Client: Which surface does this nanobody cover on its target, the bacterial alkanesulfonate utilization operon LysR-family regulator CbI?

Target sequence: MNFQQLKIIREAARQDYNLTEVANMLYTSQSGVSRHIRELEEELGIEIFIRRGKRLLGMTEPGKALLSIAERILNEAQ

Starting nanobody: QVQLQESGGGLVQAGGSLRLSCAASGNISSIKYMGWYRQAPGKEREFVAAIIKYLLTIYADSVKGRFTISRDNAKNTVYLQMNSLKPEDTAVYYCASNKPKYWGQGTQVTVSS

Consultant: It covers an acidic helix end and the adjoining loop, Glu42 to Ile46, plus Glu61, Pro62 and Ala65 on another helix. Numbering is sequential along each chain, with no antibody scheme. Every structure and every effect on binding here is a computed judgment rather than a measurement.

Client: The first step is Y59R. Does predicted binding drop?

Consultant: No, it holds about steady. Tyrosine and arginine at this CDR2 position both just graze the target's Ala65, so probably little depends on either. Tyr59 stays.

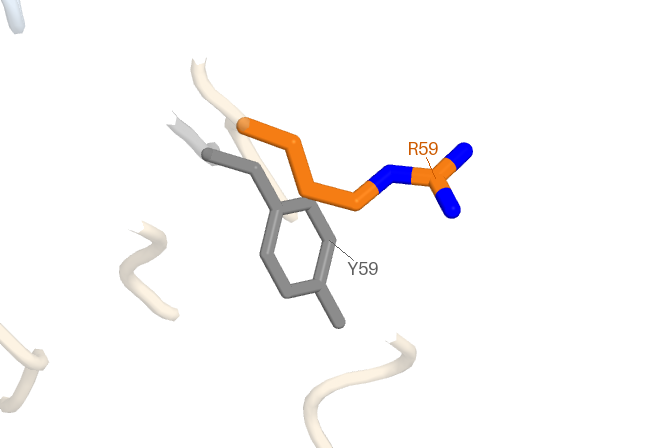
Y59R, with no target residue near enough to draw; close-ups show the old side chain in gray, the new in orange and target residues in blue. Here and below, any dashes link polar atoms that lie close in one sampled model; the text follows the consensus of the predictions, so the two can differ.

Client: Is binding impaired by Y33F in CDR1?

Consultant: No, it is predicted to improve. Tyr33 lies against the target's Gly45 and Ile46, while phenylalanine meets only Ile46. Shedding the hydroxyl may suit this nonpolar spot. Elsewhere, binder Phe47 gains a backbone hydrogen bond with target Glu61, although binder Glu46 comes near that like charge. This becomes the best design so far.

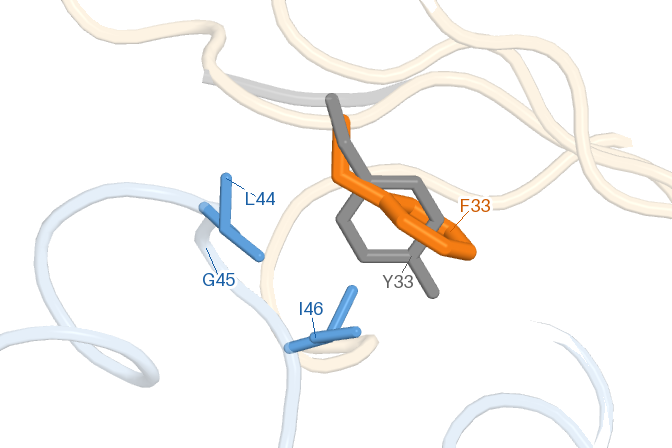
Y33F beside target Leu44, Gly45 and Ile46.

Client: Should I52L keep, gain or lose binding?

Consultant: It is likely to gain, and it carries forward. This CDR2 residue's contact shifts from target Leu44 to Ile46, while binder Lys53 leaves target Glu43. Moving the side chain's branch outward may fit the hydrophobic patch better.

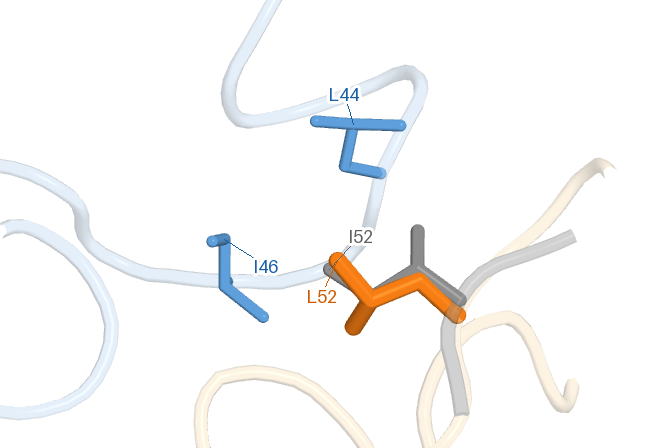
I52L with target Leu44 and Ile46.

Client: Is I58L better, worse or a tie?

Consultant: Better, by prediction, so it is kept too. Leucine retains isoleucine's contacts with target Pro62 and Ala65 and reaches Leu66, plausibly burying more nonpolar surface. Binder Lys53 also returns to target Glu43.

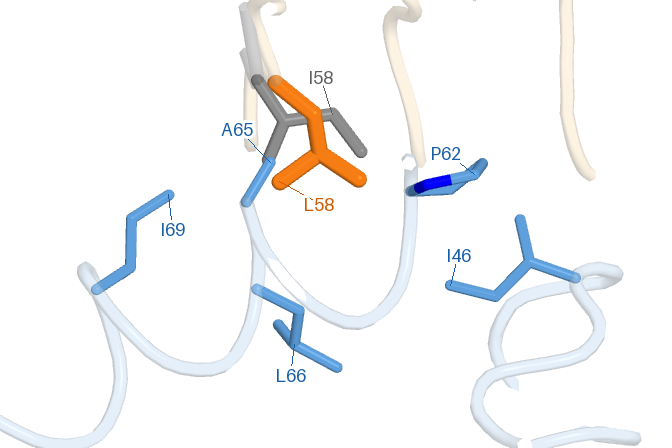
I58L with target Ile46, Pro62, Ala65, Leu66 and Ile69.

Client: Would F33P enhance or reduce affinity?

Consultant: It is expected to reduce it. In the best design so far, Phe33 touches both Gly45 and Ile46 of the target. Proline keeps only Gly45, probably being too short, and may strain the backbone. Phe33 stays.

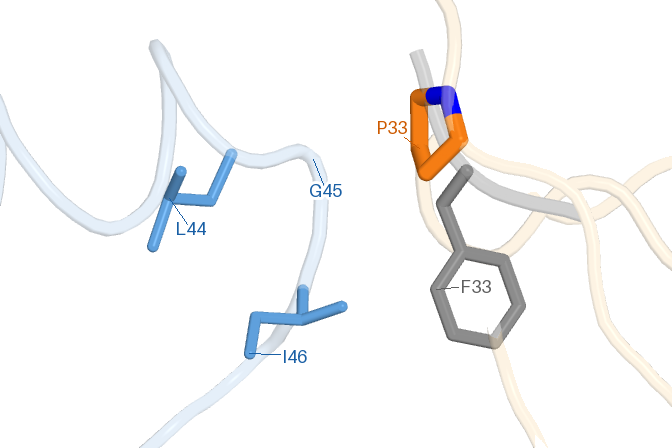
F33P beside target Leu44, Gly45 and Ile46.

Client: Does binding fall with K53Y?

Consultant: Yes, the prediction has it falling. Lys53 rests against target Glu43, which tyrosine only brushes. A flexible, positive side chain presumably suits that acidic neighbor better than a neutral ring.

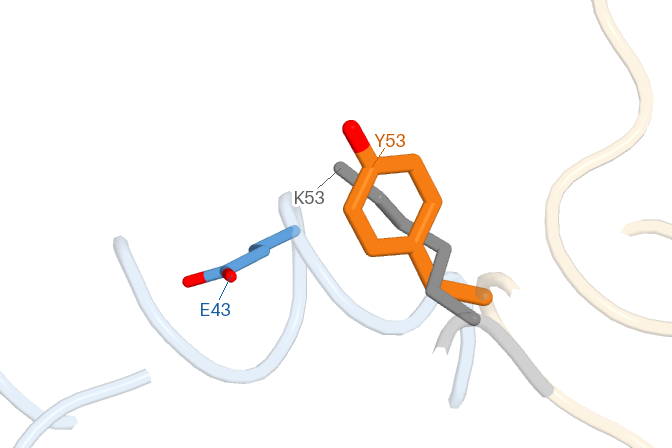
K53Y near target Glu43.

Client: And does K53G impair it?

Consultant: Yes, modelled binding weakens. Glycine makes no lasting contact, and neighboring binder Tyr54 loses its contacts with target Met1 and Glu43, including a hydrogen bond to the latter. Glycine may loosen the loop. Lys53 is retained.

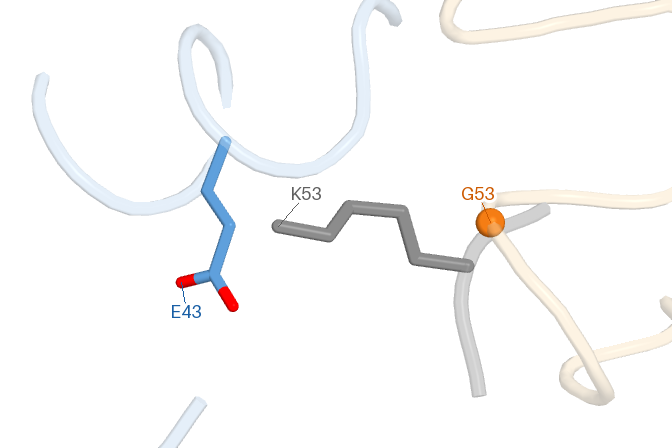
K53G near target Glu43.

Client: What is expected of F33I: keeping, gaining or losing binding?

Consultant: Likely losing it, so the mutation is dropped. Isoleucine touches target Gly45 and Ile46 just as phenylalanine does, so the contacts don't explain this. Branching next to the backbone might fit poorly.

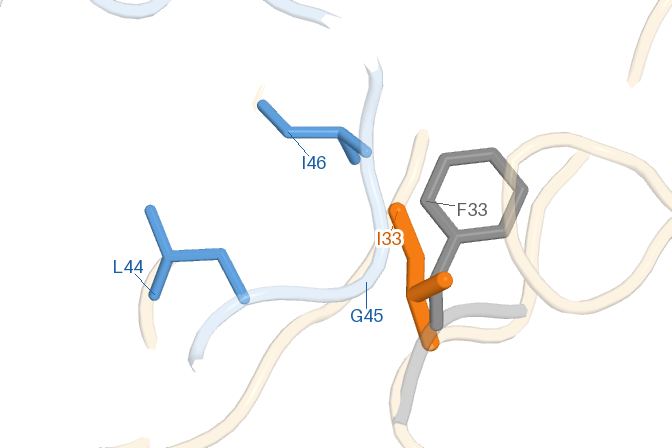
F33I beside target Leu44, Gly45 and Ile46.

Client: How would you tag T57Y?

Consultant: A predicted tie. Threonine and tyrosine both skim target Ile69, so the larger ring seems to find little to cover. Binder Leu56 gains target Met1, while Lys53 leaves target Glu43. Thr57 stays.

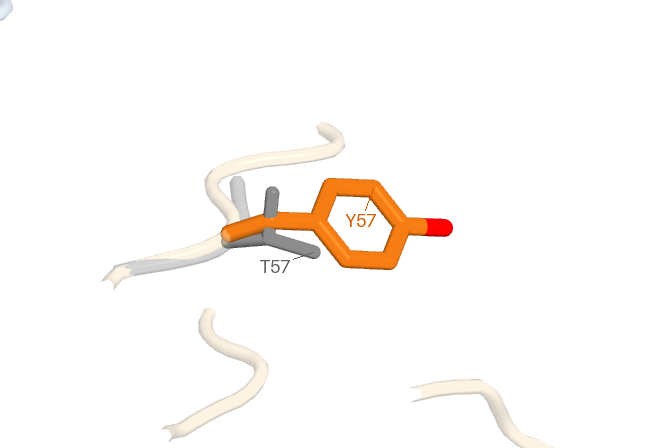
T57Y, with no target residue near enough to draw.

Client: Is L52R affinity-enhancing or affinity-reducing?

Consultant: It is expected to be strongly reducing. Leu52 now nestles against both Leu44 and Ile46 of the target. With arginine, no reliable arrangement of the complex emerges, so its contacts are unknown. Burying a charge on that greasy patch is a plausible cause.

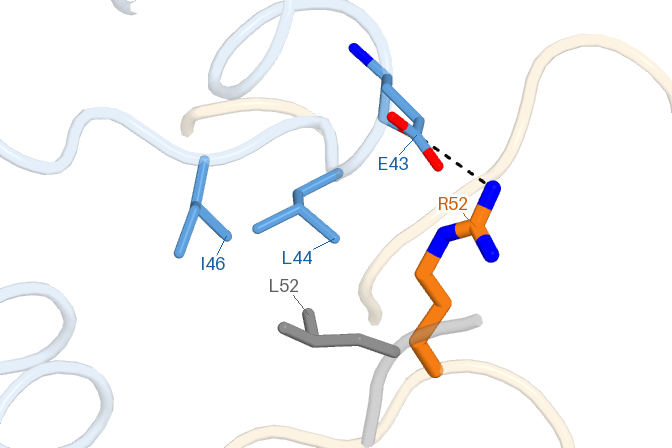
L52R with target Glu43, Leu44 and Ile46.

Client: Does binding drop with I28T?

Consultant: No, it is predicted to stay about level. Neither residue at this CDR1 position keeps in touch with the target, so added polarity probably matters little. The mutation is not adopted.

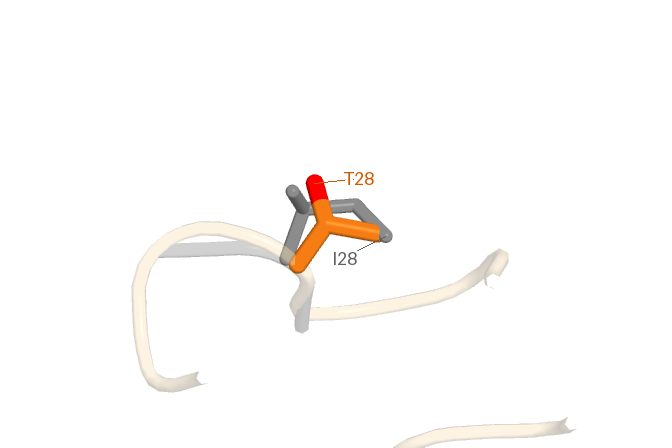
I28T, with no target residue near enough to draw.

Client: Does L52Y harm binding?

Consultant: Yes, severely, in the prediction. Tyrosine keeps target Leu44, touches Glu43 and hydrogen bonds to its backbone, but gives up Ile46. Binder Lys32 gains target Leu44, while Lys53 leaves Glu43, and binder Glu46 and Phe47 lose their interactions with target Glu61. The bulky ring seems to shift the whole fit, at a cost its hydrogen bond cannot repay. Leu52 remains.

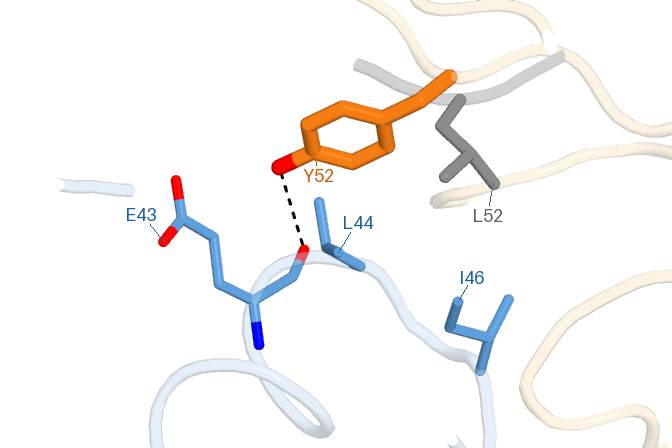
L52Y with target Glu43, Leu44 and Ile46.

Client: Will L56V keep, gain or lose binding?

Consultant: It is likely to lose some. Leu56 in CDR2 sits against target Ile69, which the shorter valine hardly reaches. That suggests length matters here, and leucine stays.

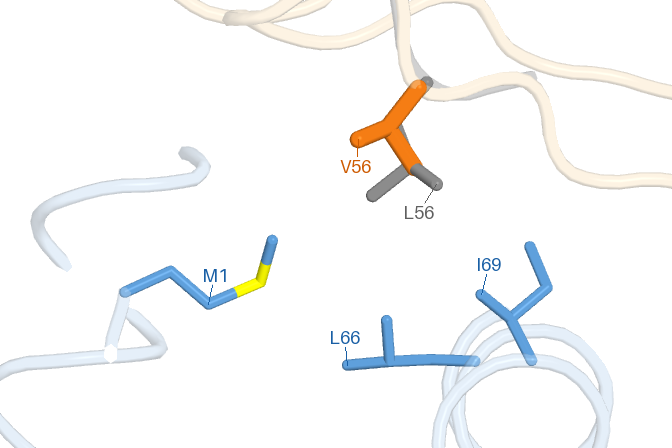
L56V with target Met1, Leu66 and Ile69.

Client: Better, worse or tie for F33M?

Consultant: Computed to be better, making it the best design so far. Methionine touches the same target Gly45 and Ile46, and its flexible chain may mold to them more closely. Binder Glu46 no longer sits near target Glu61, which could ease repulsion, though Phe47 loses its hydrogen bond there. The contacts leave the cause open.

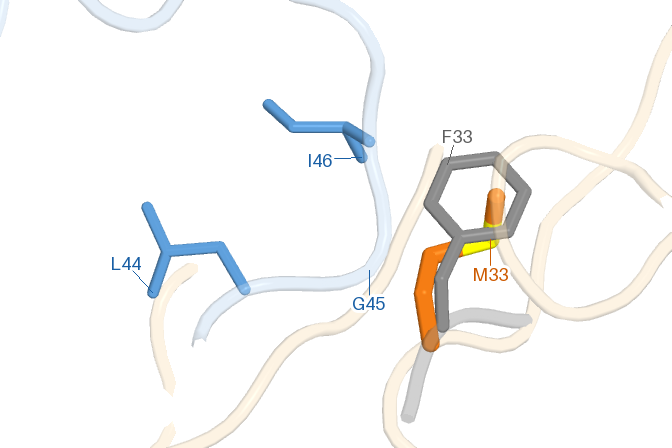
F33M beside target Leu44, Gly45 and Ile46.

Client: Does K99R in CDR3 raise or lower affinity?

Consultant: It is expected to do neither. Lys99 has a salt bridge with target Glu42 and a backbone-to-backbone hydrogen bond with Gly45. Arginine keeps both and adds a salt bridge with target Glu47, perhaps too exposed to water to help. Lys99 stays.

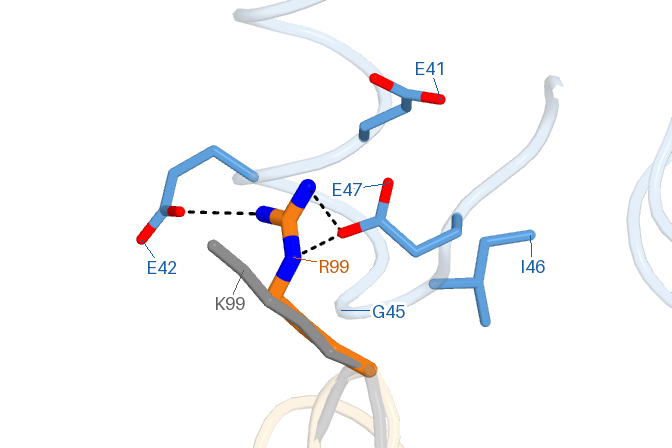
K99R with target Glu41, Glu42, Gly45, Ile46 and Glu47.

Client: Does binding decline with K99Y?

Consultant: No, the predicted level holds, and the design is unchanged. Tyrosine trades the salt bridge for packing against target Glu42, Gly45 and Ile46. The backbone bond to Gly45 persists with lysine, arginine and tyrosine alike, suggesting it matters more than charge.

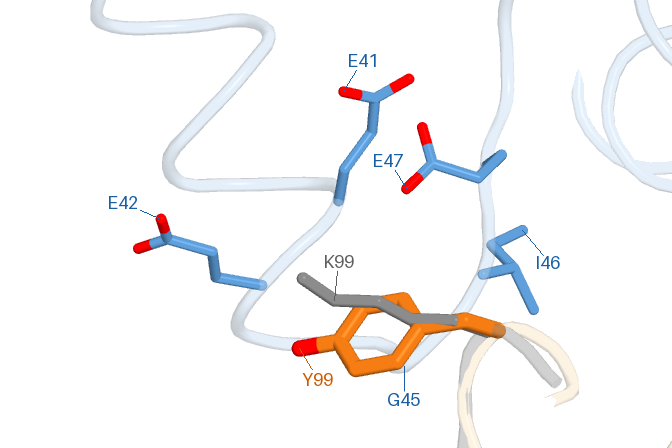
K99Y with target Glu41, Glu42, Gly45, Ile46 and Glu47.

Client: Is binding impaired by L52M?

Consultant: No, it is predicted to be preserved. Methionine keeps target Leu44 but not Ile46. Possibly compensating, binder Tyr54 gains a hydrogen bond to the backbone of target Met1, and Leu56 reaches target Leu44. With no clear gain, Leu52 stays.

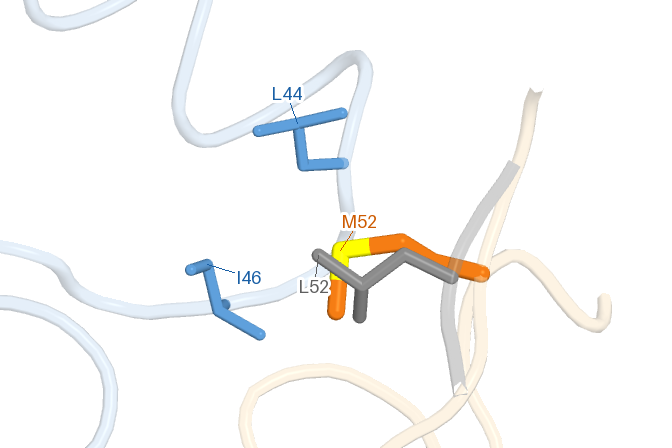
L52M with target Leu44 and Ile46.

Client: Which design comes out best overall?

Consultant: Y33M/I52L/I58L. It is predicted to bind far better than the start, with a confidently modelled interface.

Final sequence: QVQLQESGGGLVQAGGSLRLSCAASGNISSIKMMGWYRQAPGKEREFVAAILKYLLTLYADSVKGRFTISRDNAKNTVYLQMNSLKPEDTAVYYCASNKPKYWGQGTQVTVSS

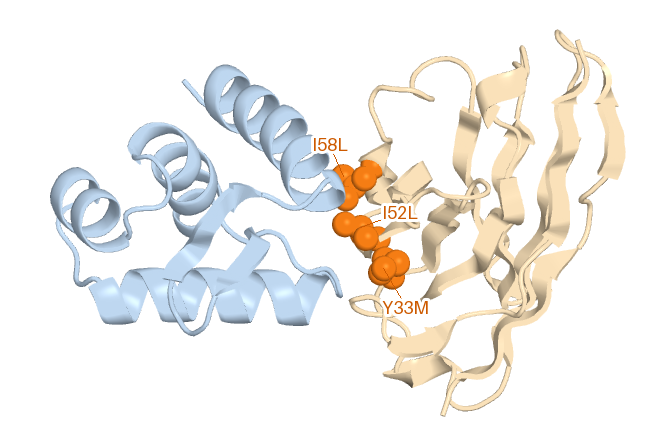
The final complex, with the target pale blue, the binder pale orange and side chains that differ from the start as orange spheres.

Client: So what does this target want from a binder?

Consultant: The predictions favor well-fitted nonpolar side chains over its hydrophobic patch. Binder position 33 does best with methionine against target Gly45 and Ile46, and position 52 with leucine or methionine at Leu44. Leu56 covers target Met1 and Ile69, while Leu58 covers Pro62, Ala65 and Leu66.

At the acidic edge, the predictions favor keeping binder Lys53 near target Glu43. Position 99 bonds to target Gly45 through its backbone and tolerates varied side chains. Binder Lys32 pairs with target Glu42, Tyr54 hydrogen bonds to Glu43, and framework Phe47 lies against Glu61 and Pro62, though none of these is itself mutated.

The mutations tried at binder positions 28, 57 and 59 make little predicted difference. The predictions argue against proline or isoleucine at 33, tyrosine or glycine at 53, valine at 56 and, above all, arginine or tyrosine at 52.